Designing a minibinder for a Vibrio DUF6950 protein

Our target is a DUF6950 domain-containing protein from Vibrio, and we may be looking at just one domain of it.

Target sequence: MDLVAINTVLRRYRNKKLVYGELDCNLMFLEIFEPELFKIMQGRYTTTRGGARVAKKETGHASVKSFVIASDKYKQKSFNAISAGDILINGLHVAICLGHYTFNLDGEVFKLIETRHFKHCLVFSRE

The site on the target takes in T48, R49, A52, R53, K56, K57, K65 and S66 in helices, N90 and H93 in strands, and G60, H61, A62, S63, G91, L92 and H120 in loops. Against it we set a minibinder of 63 residues.

Starting design: DVEILRRLARSGAGSPEQLDILEEITEAYLMELDDEEDDEEFDRLWEILEIVQRRSDAARRAQ

The predicted pose of the binder on its target:
């Protein structure tokens, strides 16, 4: 995945407040990696529950985690092998590794956090 | 069995590993639901997931 393209998307989220169905970590992931699903999902929910219902209806999966694990396009890897462009997942939380920093929804605001703080996350790369 | 999951989510052990197991079980139940059959059961399972996620976040912050 082209890091310039990833950063172009992430600029729209940086320093913005969480708004479910408009600016959330699931839509961030979809806008980068699954743009057709992004178009289907955006604007169709206002709560996490509403988003989960739409996602399950459209994809069979209520979460990004379930979707990514089931998909052949994404390969799980060790955190120690993490590289820029990789996807980090902890339960319902999704973040994007940019190298030394990871782009993450921290509380209700999107910002950069040092990648070393995400050792507990599942790591996936897009093939 | 959803009520058992709910009780575990609200009052069970709080380690991140235990909460990960609860999450997986709850997500498995959500995957088994037929969209036609059970809006109410979906809502209950999703509530459980949100509780588990909040507890997982809190447990990791305490480290």
């Amino acid at each position: 995945m082209d890091l310039v393209a990833i950063n172009t998307v992430l600029r729209r989220y940086r320093n913005k407040k969480l708004v479910y169905g408009e600016l959330d970590c699931n839509l961030m992931f979809l806008e980068i990696f699954e743009p057709e699903l992004f178009k289907i999902m955006q604007g169709r929910y206002t709560t996490t529950r509403g988003g989960a219902r739409v996602a399950k209806k459209e994809t069979g999966h209520a979460s990004v985690k379930s979707f990514v694990i089931a998909s052949d396009k994404y390969k799980q890897k060790s955190f120690n092998a993490i590289s820029a462009g990789d996807i980090l997942i902890n339960g319902l939380h999704v973040a994007i590794c940019l190298g030394h920093y990871t782009f993450n929804l921290d509380g209700e605001v999107f910002k950069l956090i040092e990648t070393r703080h995400f050792k507990h996350c599942l790591v996936f790369s897009r093939e | 069995d959803v009520e058992i999951l709910r009780r575990l989510a609200r009052s069970g052990a709080g380690s991140p590993e235990q909460l990960d197991i609860l999450e997986e079980i709850t997500e498995a139940y959500l995957m088994e639901l037929d969209d036609e059959e059970d809006d109410e059961e979906f809502d209950r399972l999703w509530e459980i997931l949100e509780i588990v996620q909040r507890r997982s976040d809190a447990a990791r912050r305490a480290q």

All structures and effects here come from computation, and none has been measured in an experiment. Each mutant is made from the baseline, our best design so far, and compared with it. The changes are always in the binder.

1. We begin with E27D in helix 2 and D35P in the loop that follows. The starting design has no reliable placement on the target, so neither old residue has contacts to describe. Predicted affinity increases, and this mutant becomes the baseline. P35 now rests against the target's K56, while D27 finds no lasting partner. Proline may stiffen the loop in a useful shape, though we cannot separate the two changes.

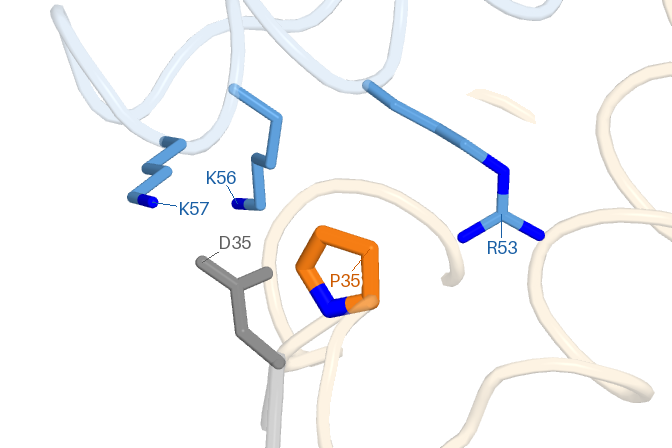
D35P near the target's R53, K56 and K57, with the old side chain in gray, the new one in orange and target residues in blue. Here and below, any dashes link polar atoms that lie close in one sampled model; the description keeps to bonds found in a majority of the models.

2. Next comes L33V, at a loop leucine that only grazes the target's K56. The mutant is predicted to bind more tightly, so we keep it. Valine grazes K56 too, and a backbone hydrogen bond between the binder's D39 and the target's R53 disappears. The contacts do not explain the gain.

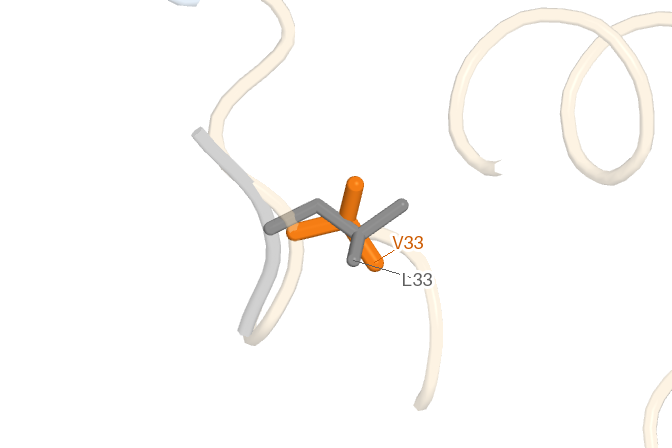
L33V, with no target residue near enough to be drawn.

3. Now take M31A with V33F. M31, in helix 2, makes a backbone hydrogen bond to the target's K56 and lies against H61, while V33 just brushes K56. The modelled interface deteriorates, and the baseline stands. Alanine keeps the hydrogen bond but cannot reach H61, and phenylalanine adds no contact. The lost methionine packing is a plausible cause, though F33 may share the blame.

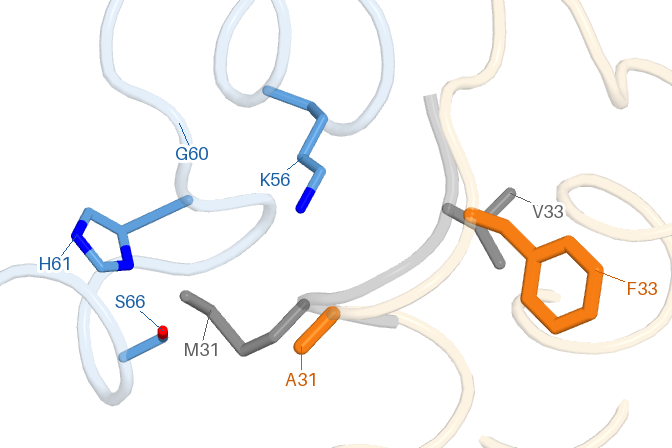
M31A and V33F, with the target's K56, G60, H61 and S66.

4. We move to helix 3 for Q53F and D57N. The binder's Q53 sits against the target's G91, L92 and H93 and hydrogen-bonds to the backbone of L92. D57 touches H93 and hydrogen-bonds to it. This pair is expected to reduce affinity sharply, and we drop it. The binder no longer has a dependable pose. Phenylalanine cannot make glutamine's hydrogen bond, and asparagine lacks aspartate's charge, so either could matter.

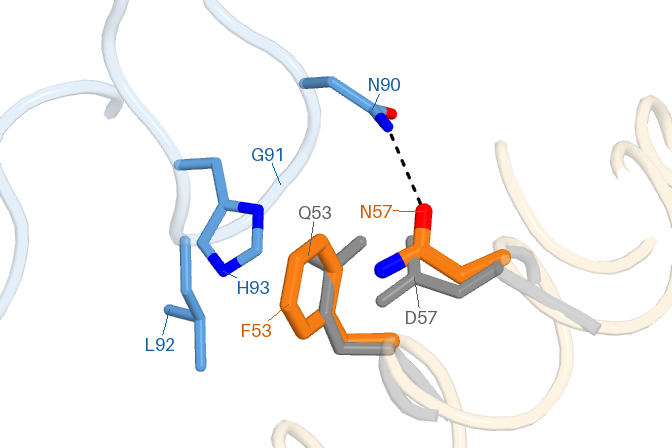
Q53F and D57N beside the target's N90, G91, L92 and H93.

5. Consider P35K with F42N. In this baseline, P35 leans on the target's R53 and K56, and F42, in helix 3, nestles among A52, R53, K56 and A62. Predicted affinity falls steeply, so neither change stays. The model cannot place this mutant with confidence. Asparagine is probably too small and polar for a spot lined by alanines and the carbon stems of basic residues, and lysine brings positive charge to an already positive surface.

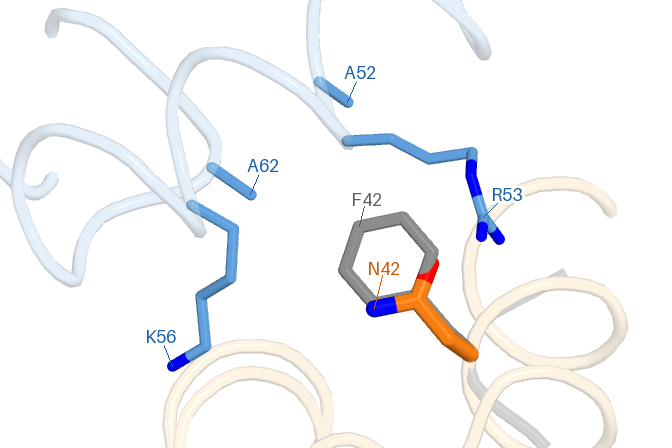
F42N laid onto the earlier design's pose, with the target's A52, R53, K56 and A62.

6. Here is Q53K alone, replacing the glutamine that contacts the target's G91, L92 and H93 and bonds to the L92 backbone. The mutant is predicted to bind far more weakly and is set aside. Again there is no trustworthy pose, and this time one change is responsible. Lysine is also long and polar, so the position seems to need something more particular, probably a neutral amide that can both donate and accept hydrogen bonds.

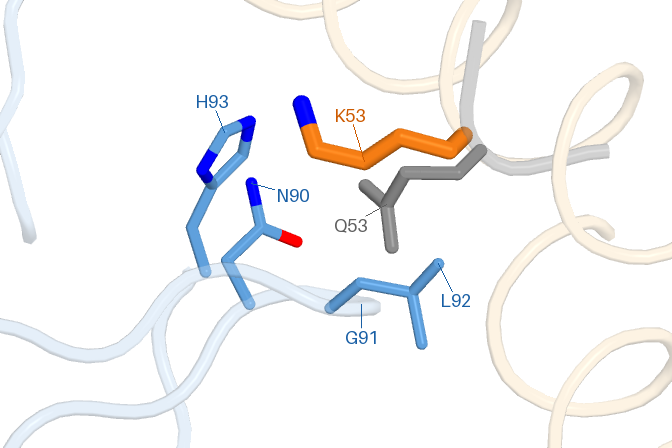
Q53K next to the target's N90, G91, L92 and H93.

7. Near the end of helix 3 we try D57H and R60L. D57 hydrogen-bonds to the target's H93, and R60 rests on H120. The pair is expected to hurt badly, and we stay with the baseline. No clear pose survives. Histidine is bulkier than aspartate and lacks its negative charge, while leucine is shorter than arginine, so the helix may lose its hold on either target histidine.

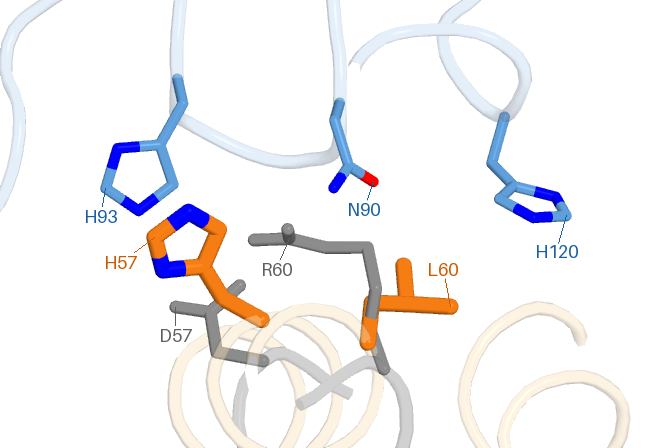
R60L and D57H, with the target's N90, H93 and H120.

8. Also in helix 3, we make D39A and R61A. D39 forms a salt bridge with the target's R53, and R61 has no consistent contact. The modelled interface improves, giving us a new baseline. A39 only skims R53, A61 stays clear of the target, and the binder's E36 now lies against the target's K57. So that salt bridge appears dispensable. Alanine's preference for helices may contribute, as may removing a positive charge from a binder facing a basic site.

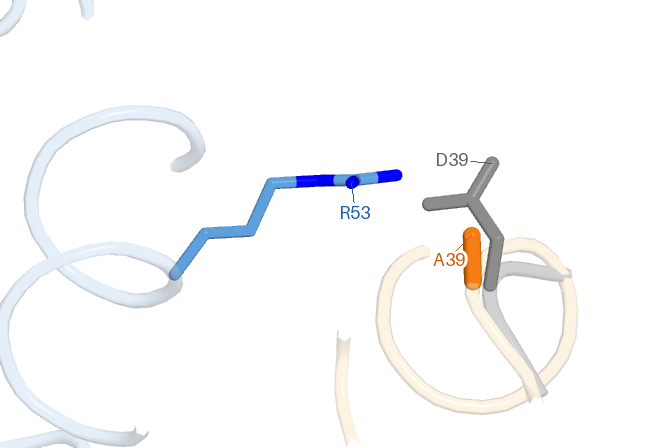
D39A beside the target's R53.

9. We then pair P16L with E36D. P16, in helix 2, has no regular partner, while E36, in the loop, lies along the target's K57 and forms a salt bridge with it. These changes are expected to enhance affinity, and both go forward. D36 keeps the bridge, the binder's P35 now reaches K57 too, and L16 makes no lasting contact. The shorter acid may draw the loop closer, although leucine could be acting through the fold.

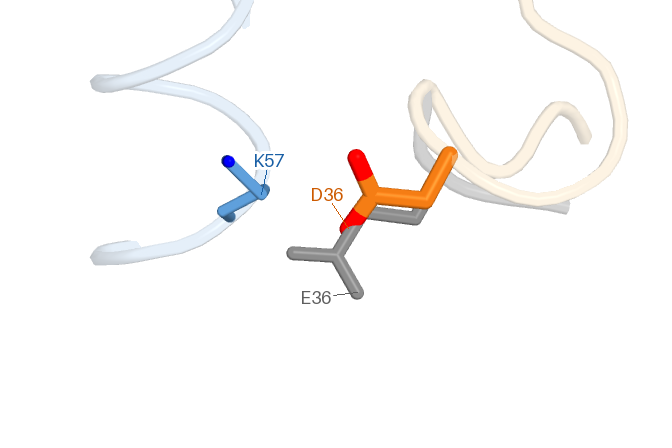
E36D beside the target's K57.

10. What about L30A with D36E? L30, in helix 2, makes a backbone hydrogen bond to the target's K56, and D36 pairs with K57. Predicted affinity decreases greatly, and we discard the mutant. Both new residues now scarcely reach those lysines. The binder's P35 leaves K57, its D43 loses a salt bridge to R49, and its Q53 trades contact with G91 for a hydrogen bond to N90. Glutamate was tolerated at 36 earlier, which casts suspicion on L30A without isolating it.

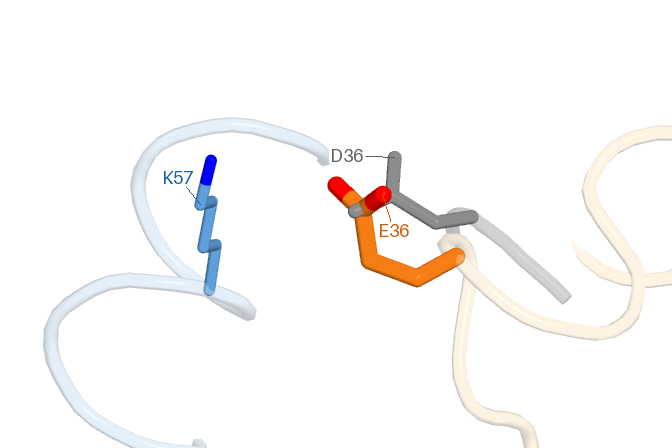
D36E, with the target's K57.

11. Back in helix 3, we make D43F and E50D. D43 lies against the target's R49 and forms salt bridges with R49 and R53, while E50 hydrogen-bonds to T48. The modelled interface deteriorates severely, so the baseline holds. The binder's placement becomes uncertain. Phenylalanine offers the arginines no countercharge, and aspartate may be too short to reach T48.

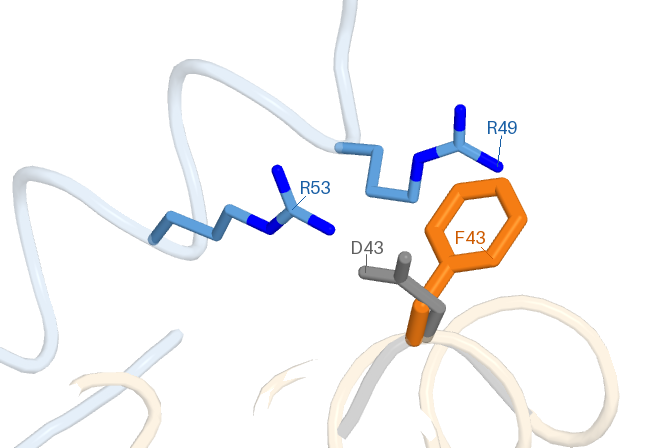
D43F laid onto the earlier design's pose, with the target's R49 and R53.

12. In helix 2 we try E23D and L30F. E23 forms a salt bridge with the target's K65, and L30 has its backbone bond to K56. This mutant is predicted to bind much more weakly, and we leave it behind. Both interactions persist, but F30 now presses on the target's A62, and the binder's W46 loses contact with that residue. The new ring may be crowding out the tryptophan, though the shorter acid could also cost something.

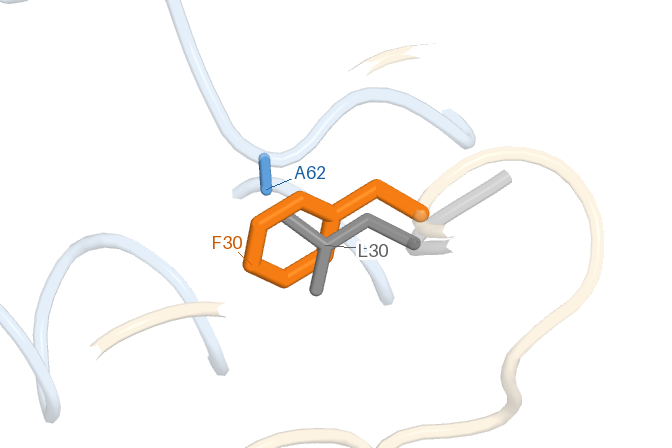
L30F near the target's A62.

13. Now we have F42M and R55K, both in helix 3. F42 sits among the target's A52, R53, K56 and A62, and R55 has no persistent contact. The pair is expected to help, and we adopt it. M42 keeps A52, R53 and K56 but gives up A62, and K55 remains unengaged. The binder's W46 gains contact with the target's S63, while P35 loses R53. Flexible methionine may leave the tryptophan more room to settle, but we have not tested it alone.

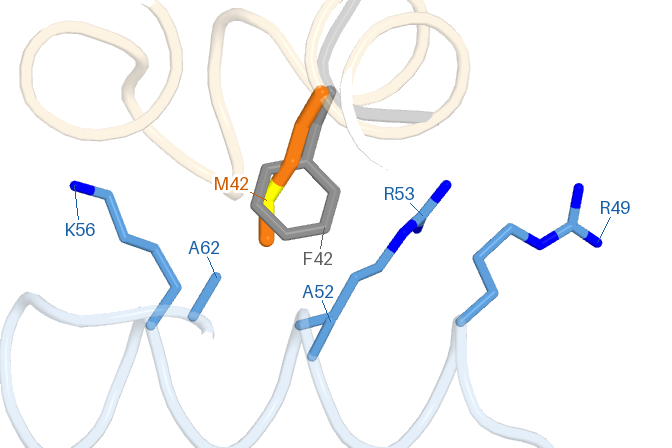
F42M among the target's R49, A52, R53, K56 and A62.

14. Take V33I with E50D. V33 lightly touches the target's K56, and E50 hydrogen-bonds to T48. We see a large decrease in predicted affinity and keep neither change. I33 touches K56 just as lightly, but D50 has no stable contact, and the binder shifts on the target. Both mutants carrying E50D fare poorly, which suggests that glutamate's extra reach matters, although each includes another change.

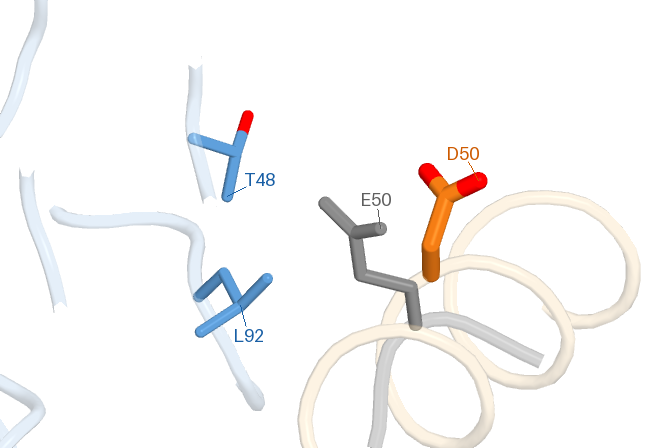
E50D, with the target's T48 and L92.

15. The next mutant combines M42I and Q53S. M42 lies against the target's A52, R53 and K56. The binder's Q53 contacts G91, L92 and H93, and hydrogen-bonds to the backbone of N90 and L92. The changes are expected to reduce affinity substantially, so the baseline remains. I42 keeps methionine's partners, and the binder's L30 picks up the target's A62, but S53 merely touches L92. Serine is probably too short to make those backbone bonds.

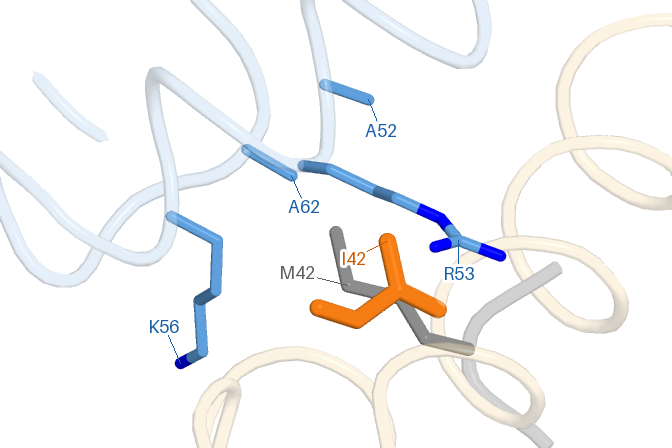
M42I among the target's A52, R53, K56 and A62.

16. We replace two aspartates with D36Y and D57M. D36 has its salt bridge to the target's K57, and D57 touches and hydrogen-bonds to H93. The modelled interface deteriorates markedly, and we reject the pair. Y36 and M57 still rest against the same partners, but the salt bridge and hydrogen bond are gone, and the binder's Q53 loses contact with H93. Packing alone apparently cannot replace the polar interaction at one or both positions.

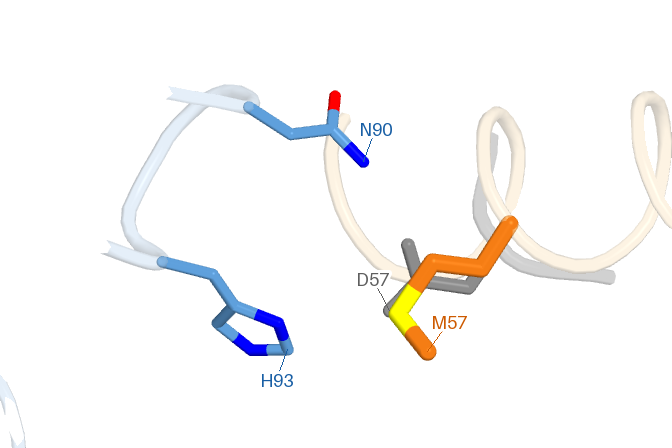
D57M near the target's N90 and H93.

17. We turn to helix 1 for S11R, where serine has no sustained contact with the target. Predicted affinity is essentially unchanged, and we keep serine. Arginine finds no partner either, presumably because this position lies away from the interface.

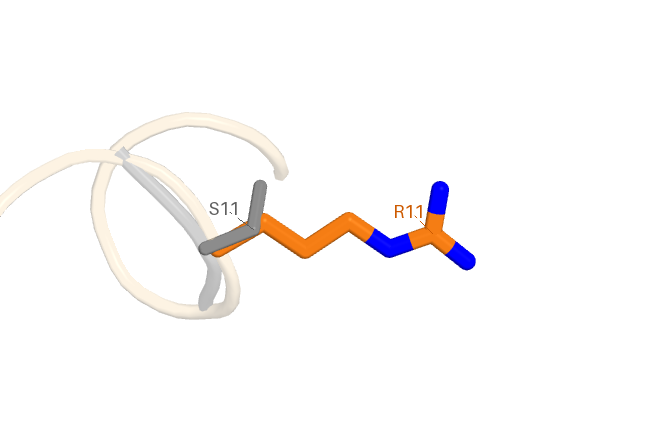
S11R, with no target residue close enough to be shown.

Our best design overall is mutant 13, carrying P16L, E27D, L33V, D35P, E36D, D39A, F42M, R55K and R61A. It has a confidently modelled interface and is predicted to bind far more tightly than the start.

Final design: DVEILRRLARSGAGSLEQLDILEEITDAYLMEVDPDEDAEEMDRLWEILEIVQRKSDAARAAQ

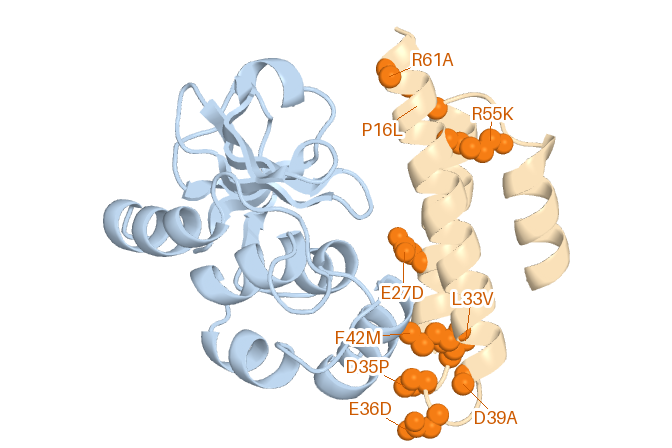
The whole final complex, with the target in pale blue, the binder in pale orange and side chains that differ from the start as orange spheres.

So what does this target want? The predictions favor acids facing its basic residues: the binder's D43 for R49 and R53, D36 for K57, and E23 for K65. Alongside them they favor nonpolar packing, with the binder's P35 on K56 and K57, M42 on A52, R53 and K56, and M31 on H61. The binder's L30 and M31 also hold K56 through backbone hydrogen bonds. Its W46, which we never vary, hydrogen-bonds to the target's T48 and spreads across T48, R49, A52, A62, S63 and L92.

Further along helix 3, the predictions favor polar side chains of the right length. The binder's E50 reaches T48, D57 bonds to H93, and R60 rests on H120. The best-supported requirement is glutamine at 53, which bonds to the target's backbone at N90 and L92.

The predictions argue against replacing that glutamine. More tentatively, since those changes come in pairs, they also argue against shortening E50, giving up the acids at 36, 43 and 57, putting a small polar residue at 42, trimming M31, or making L30 much larger or smaller.